Nanobody variants against the chemoreceptor glutamine deamidase CheD

The starting design is a 126-residue nanobody modelled on CheD, a probable chemoreceptor glutamine deamidase. All structures and binding effects here are computed, and none was measured experimentally.

Target sequence: MDASSAGRIRVGVADMAVTADGRPIVTSGLGSCVAIAVHDGSGVAGLLHAMLPEAPPDVDQPPKYVDSGVDALLSELRSLGADPDGYTAKVAGGASMLDLGNGSPVGDKNVAAAKSVLSEVGMTVAAAETGGEAGRSVTLDSRTGALTIKRVDSEETTI

Starting design: EVQLLESGGGLVQAGDSLRLSCAASGRTSSIKSMGWFRQAPGKEREFVAAIGWRTGFTYYADSVKGRFTISRDNAKNTVYLQMNSLKPEDTAIYYCAANEAIILSSNSAAENFDYWGQGTQVTVSS

A model of the two together, with the target as the first chain:
């Protein structure tokens, strides 16, 4: 099977995916949303594309929120046999949307929530590319945990 | 490999109900989620519903919410799609699909699914 022509797992906004089968996981449209990637060091990996920092009490779509989304991500990683002793987390996104005189900067809140929620479950963000004003797309190499980030305004960066 | 076999399609009148079944065989332990797609004549295949195999979480396309219910019977390696209040717009070939990854999405792309059945025709006449 040719790995370059193998499928990739596409994650939409307010979605997540977890795999142990070596396929890359991709998501795009990271304006103020954040992508949270977790890899266990042994080929089990997941990617969350969250929109908002905190879930309401009776959440019906856990991946939409950073806190409930991280819970779901870690639960599904465990269901595939991930080793939590090997976890690394990486974060991308959280851009500031141009919106003169209105509202809170959701991107900053999402980044802060990502750091806080990951810290509460005993994880440190190993690498991040957050903030700014540019939208992003990311590709998680589920075999290695490398996170490649493509910004509309620059060349690719891998963290 | 995993093999998927759909059944239960047919010709019904608008407003009727129909239940589709999809039996999985082969290396079924590799399945992490299952779902249904459909393809109307001249259109691209579109997502209908999916269910996480271990967790039981269900996901639906907006066009079928409230009318369709996906369920599973893990002992029989089978998923079901209960289709109520059928409309002529629901006419399509319905495909069962399965995935070795866990995808939590209300609008999953067909390219995310690893295994496909041959499809079963559902025709809803007005």

Numbering is sequential along each chain, not by an antibody scheme, and residues belong to the binder unless marked as the target's.

The CDR3 loop lies along a target strand, where Ile102 and Leu104 form backbone-to-backbone hydrogen bonds with target Val18 and Met16. Glu111 and Asp114 form salt bridges with target Arg10 and Arg23. Lys32 in CDR1, with Arg54 and Thr55 in CDR2, rests against the target helix bearing Glu76, Ser79 and Leu80. Each variant is compared with its parent, the best design so far.

1. Changing serine 105 to glutamate in CDR3 reduces predicted binding. Ser105 hydrogen-bonds to target Asp15, whereas the variant cannot be placed reliably on the target. A longer, negative side chain probably fits poorly beside that aspartate.

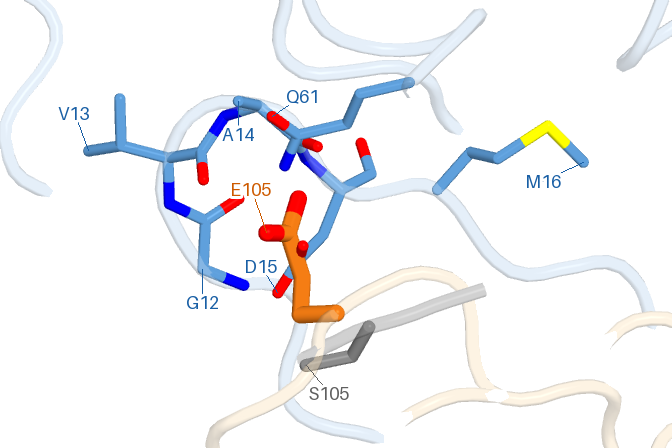
Serine 105 (gray) to glutamate (orange), overlaid on the parent's pose, with target residues including Asp15 and Gln61 in blue. Dashes in these pictures mark polar contacts in a single prediction; only those that persist from model to model count as bonds in the text.

2. With leucine 104 to aspartate in CDR3, predicted affinity falls. Leu104 lies against target Met16 while pairing with its backbone, and the variant has no dependable binding position. The likely cost is putting a charge into a hydrophobic contact.

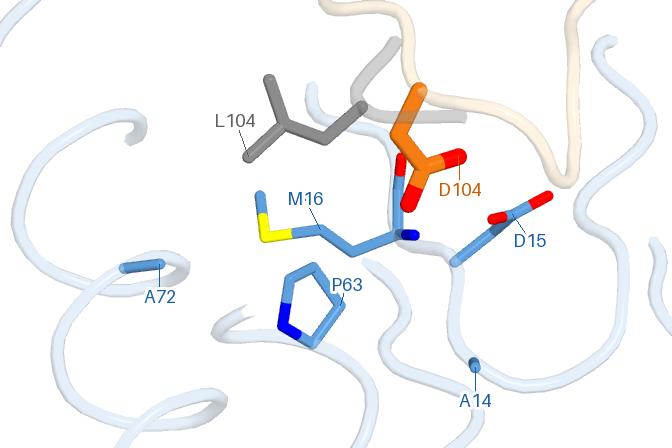
Leucine 104 to aspartate, overlaid on the parent's pose near target Met16, Pro63 and Ala72.

3. Glutamate 100 to histidine and asparagine 112 to serine, both in CDR3, leave predicted binding about unchanged. His100 removes a negative charge near target Asp21. Ser112 loses Asn112's packing against target Ile9 and Arg10, but keeps the hydrogen bond to that arginine's backbone and adds bonds to target Arg8 and Arg23. Gains and losses may cancel, and neither change is kept.

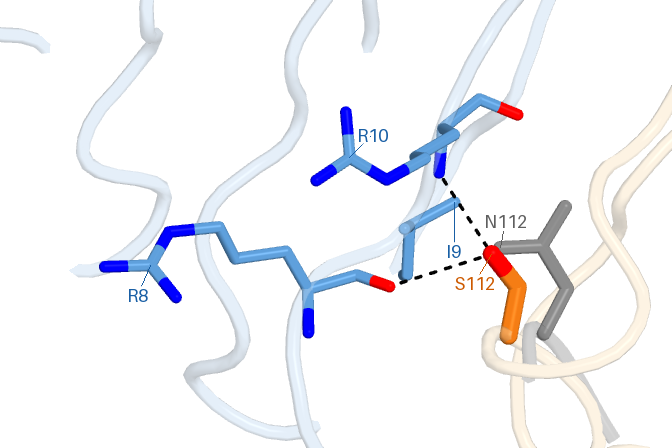
Asparagine 112 to serine, with target Arg8, Ile9 and Arg10.

4. Serine 105 to glycine improves predicted binding. The serine's hydrogen bond to target Asp15 disappears, but the backbones of Ser106 and Asn107 now bond to that residue. Glycine, small and flexible, plausibly lets the loop settle around the aspartate as neither serine nor glutamate can. This variant becomes the parent.

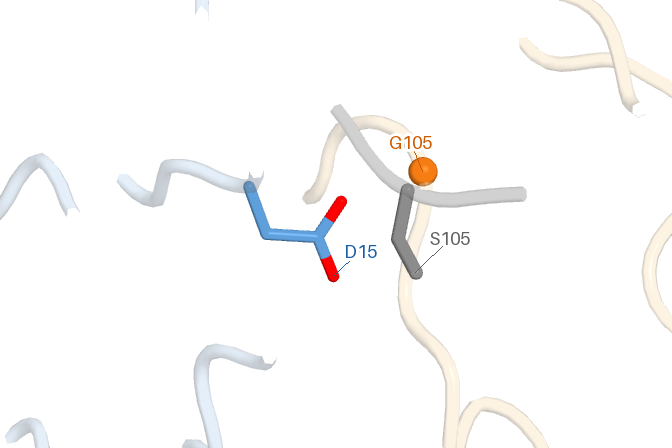
Serine 105 to glycine, beside target Asp15.

5. After arginine 54 to isoleucine in CDR2, predicted affinity stays about level. Both side chains rest on target Ser79, which suggests that this contact needs no positive charge. The parent keeps Arg54.

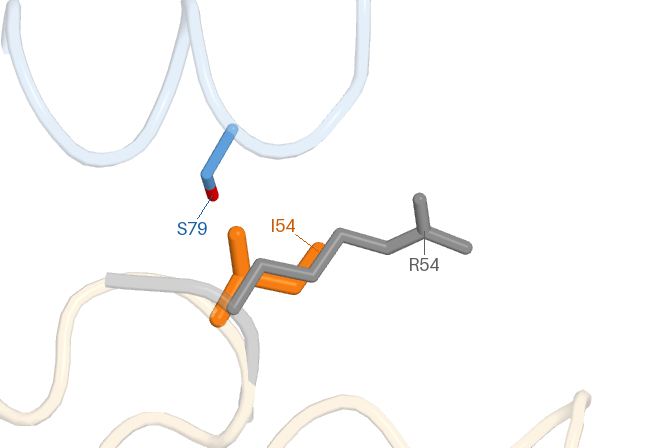
Arginine 54 to isoleucine, beside target Ser79.

6. Phenylalanine 57 to serine in CDR2 lowers predicted affinity. The ring covers Ala72, Ser75 and Glu76 of the target helix, while serine offers a hydrogen bond to target Glu76. Arg54 also loses its contact with target Ser79. In this parent, the new bond apparently does not repay the lost packing.

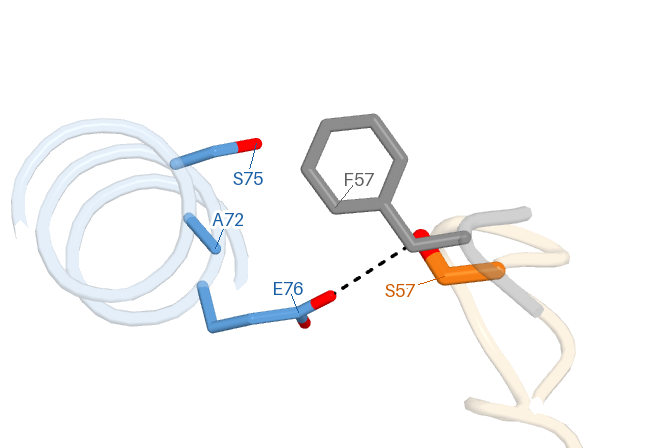
Phenylalanine 57 to serine, with target Ala72, Ser75 and Glu76.

7. With asparagine 99 to alanine and serine 108 to proline, both in CDR3, predicted affinity rises sharply. Position 99 gives up its hydrogen bond to target Arg23, and position 108, previously without a lasting contact, only grazes target Asp15. Elsewhere, Asp62 gains a hydrogen bond to target Gln61, and Ile103 eases away from target Ile9. These contacts hardly explain so large a gain. Proline may stiffen the loop in a useful shape, but neither change can be credited alone. Both are carried forward.

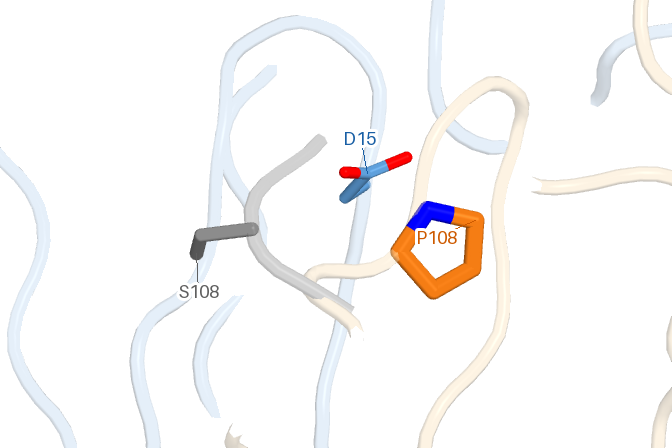
Serine 108 to proline near target Asp15, with the parent overlaid on the variant's pose.

8. Isoleucine 102 to proline with serine 106 to threonine, both in CDR3, greatly reduces predicted binding. In the parent, these positions pair with the backbones of target Val18 and Ala14, and the variant finds no reliable placement. Proline lacks the amide hydrogen used in strand pairing, making it a plausible cause, though threonine may contribute.

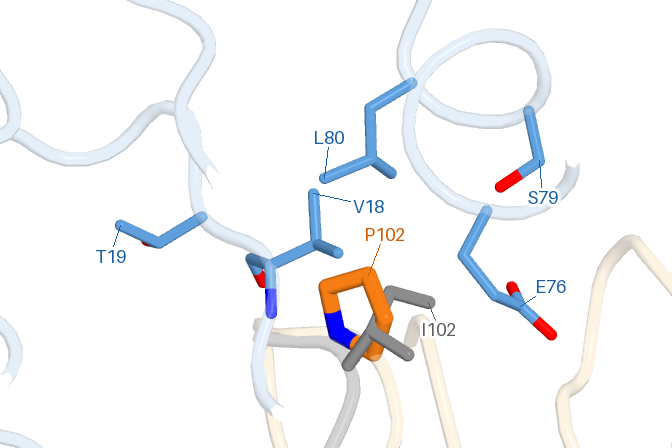
Isoleucine 102 to proline, overlaid on the parent's pose near target Val18, Glu76 and Leu80.

9. When isoleucine 102 to threonine accompanies asparagine 107 to tyrosine in CDR3, predicted affinity falls steeply. Thr102 keeps the strand pairing and hydrogen-bonds to target Glu76, but loses isoleucine's packing against target Val18 and Leu80. Tyr107 loses the backbone bond to target Asp15. Either loss could matter.

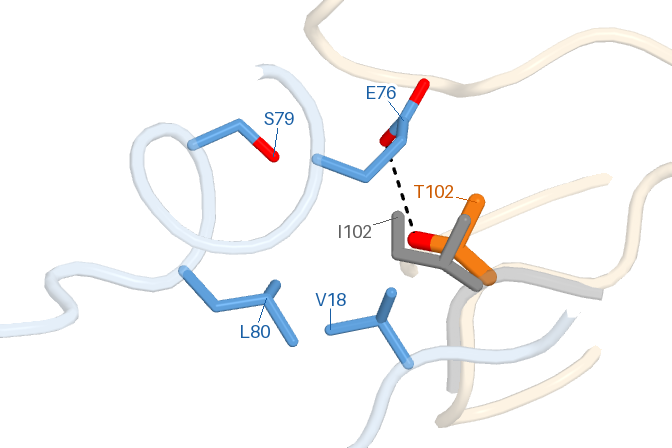
Isoleucine 102 to threonine, with target Val18, Glu76 and Leu80.

10. Threonine 55 to aspartate in CDR2 strongly reduces predicted binding. Thr55 touches and hydrogen-bonds to target Glu76, whereas Asp55 sets a negative charge beside it. Repulsion is the likely explanation, and may also be why Asp62 and Lys65 lose contact with target Gln61.

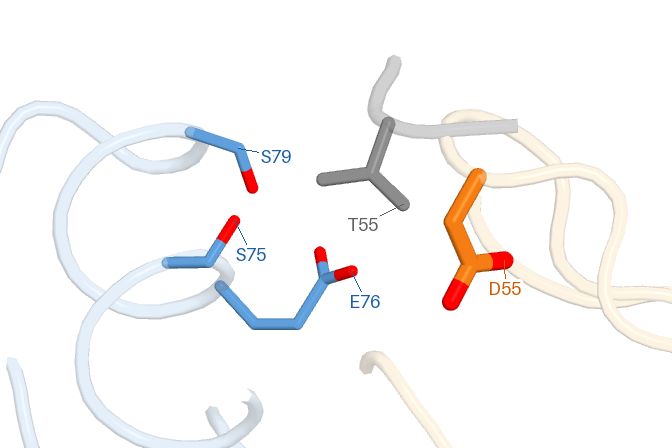
Threonine 55 to aspartate, with target Ser75, Glu76 and Ser79.

11. Serine 106 to proline brings a large fall in predicted affinity. Ser106 uses its backbone to bond with target Ala14 and Asp15 and rests against target Gln61, while proline only brushes these residues. Its ring removes the amide hydrogen and restricts the backbone, which probably prevents those bonds.

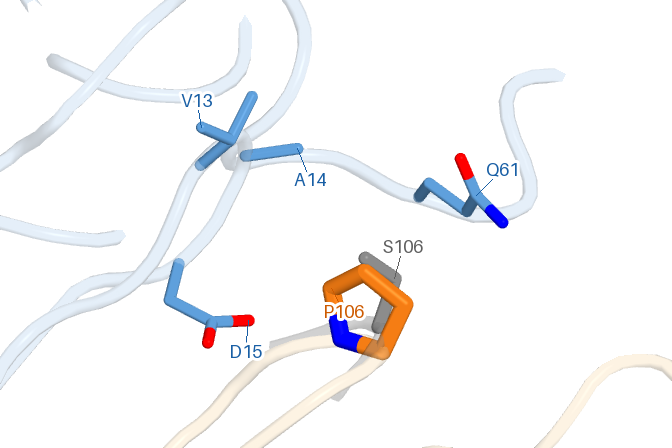
Serine 106 to proline, with target Ala14, Asp15 and Gln61.

12. With asparagine 112 to tyrosine, predicted binding is much reduced. Asn112 fits against target Ile9 and Arg10 and bonds to the latter's backbone, but the variant's placement is uncertain. Since serine is tolerated in variant 3, the site seems to accept small polar groups and lack room for a ring.

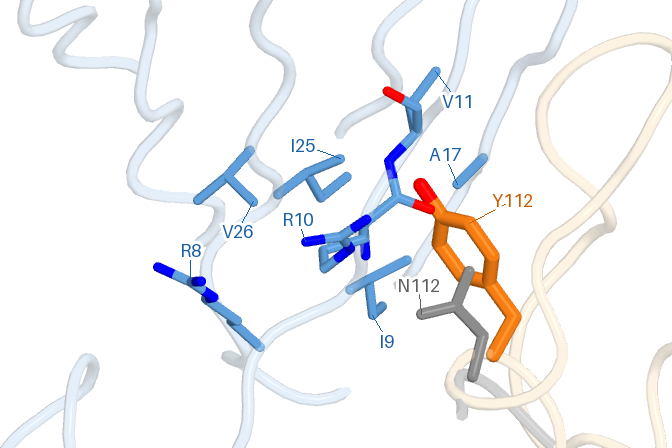
Asparagine 112 to tyrosine, overlaid on the parent's pose near target Arg8, Ile9 and Arg10.

13. Isoleucine 103 to tyrosine and aspartate 114 to tyrosine, both in CDR3, lower predicted affinity sharply. Ile103 lightly touches target Ile9, Met16 and Ala17, whereas Tyr103 lies against target Glu76. Tyr114 trades the salt bridge with target Arg23 for contact with target Ser5. The lost charge pair may be costly, but the effects are not separated.

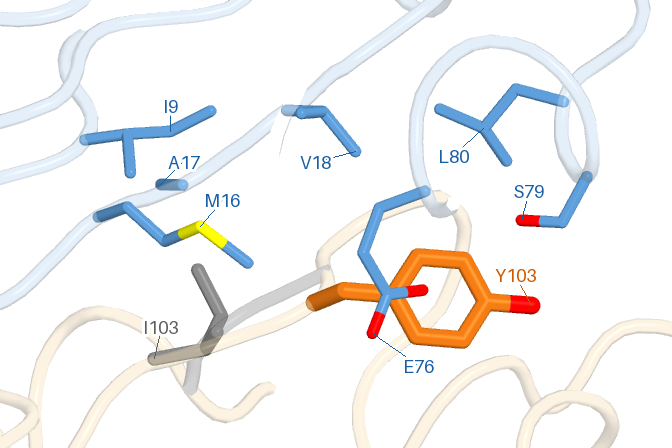
Isoleucine 103 to tyrosine, with target Ile9, Met16, Ala17 and Glu76.

14. For isoleucine 103 to phenylalanine with glutamate 111 to tyrosine in CDR3, predicted binding is greatly reduced. Phe103 packs more closely against target Ile9 and Ala17, while Tyr111 still touches target Arg10 but cannot form the salt bridge. The missing charge, the added bulk at 103, or both may be responsible.

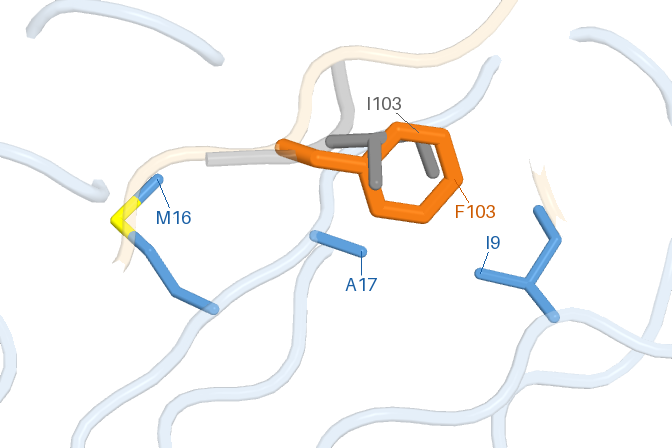
Isoleucine 103 to phenylalanine, with target Ile9, Met16 and Ala17.

15. Phenylalanine 57 to serine, made in the current parent, raises predicted affinity. Here the ring rests only on target Ser75, and its replacement just grazes target Glu76. Ser106 also gains a hydrogen bond to the backbone of target Ala14. The contrast with variant 6 may arise because, after the changes at 99 and 108, the ring has less packing to lose. This variant becomes the parent.

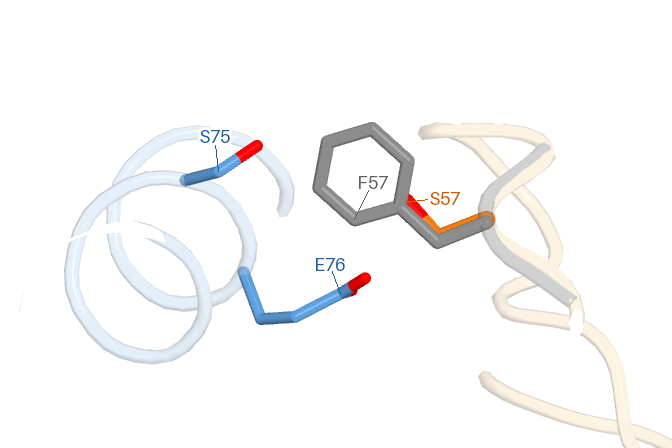
Phenylalanine 57 to serine, with target Ser75 and Glu76.

16. On changing isoleucine 103 to leucine, predicted affinity falls markedly. Both side chains only skim target Ile9, Met16 and Ala17, so local contacts do not explain the result. Farther away, Arg54 loses its hold on target Ser79, and Thr55 its hydrogen bond to target Glu76. Isoleucine's branch next to the backbone, absent from leucine, phenylalanine and tyrosine, may help keep the loop extended.

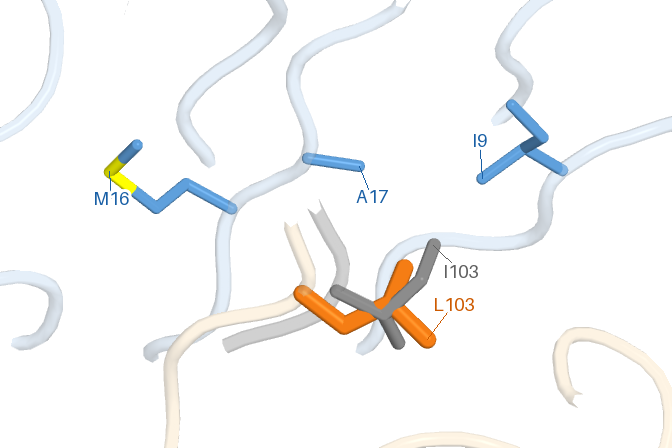
Isoleucine 103 to leucine, with target Ile9, Met16 and Ala17.

The best design overall is variant 15, which carries Ser57, Ala99, Gly105 and Pro108. Its predicted binding is greatly improved over the start, and its interface is modelled with confidence.

Final design: EVQLLESGGGLVQAGDSLRLSCAASGRTSSIKSMGWFRQAPGKEREFVAAIGWRTGSTYYADSVKGRFTISRDNAKNTVYLQMNSLKPEDTAIYYCAAAEAIILGSNPAAENFDYWGQGTQVTVSS

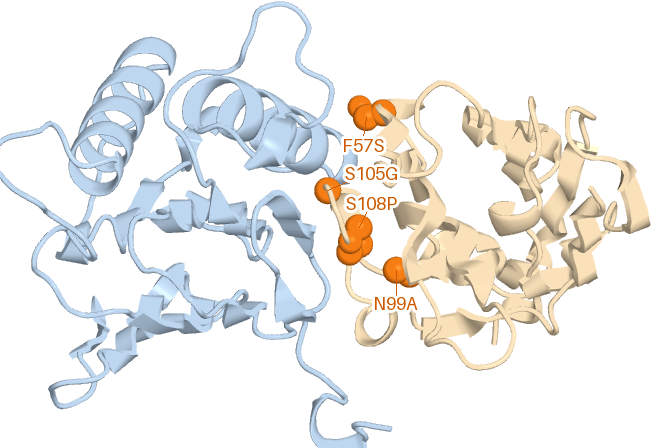
The final complex, with the target pale blue, the binder pale orange and side chains that differ from the start as orange spheres.

Against CheD, the predictions favor a CDR3 whose backbone pairs with target Val18, Met16 and Ala14 through positions 102, 104 and 106. They prefer hydrophobic Ile102 and Leu104, isoleucine at 103 despite its light contacts, and glycine at 105, with the backbones of Ser106 and Asn107 bonding to target Asp15. Ala99 and Pro108 are favored as a pair, and Ser57 only in the parent that carries them.

Around this strand, the favored designs keep a small polar residue at 112, acidic residues at 111 and 114 facing target Arg10 and Arg23, and a neutral hydrogen-bonding residue at 55 facing target Glu76. Support for the salt bridges comes only from paired changes. The predictions argue against negative charge at 55, 104 or 105, proline where the backbone pairs with the target, and a bulky ring at 112.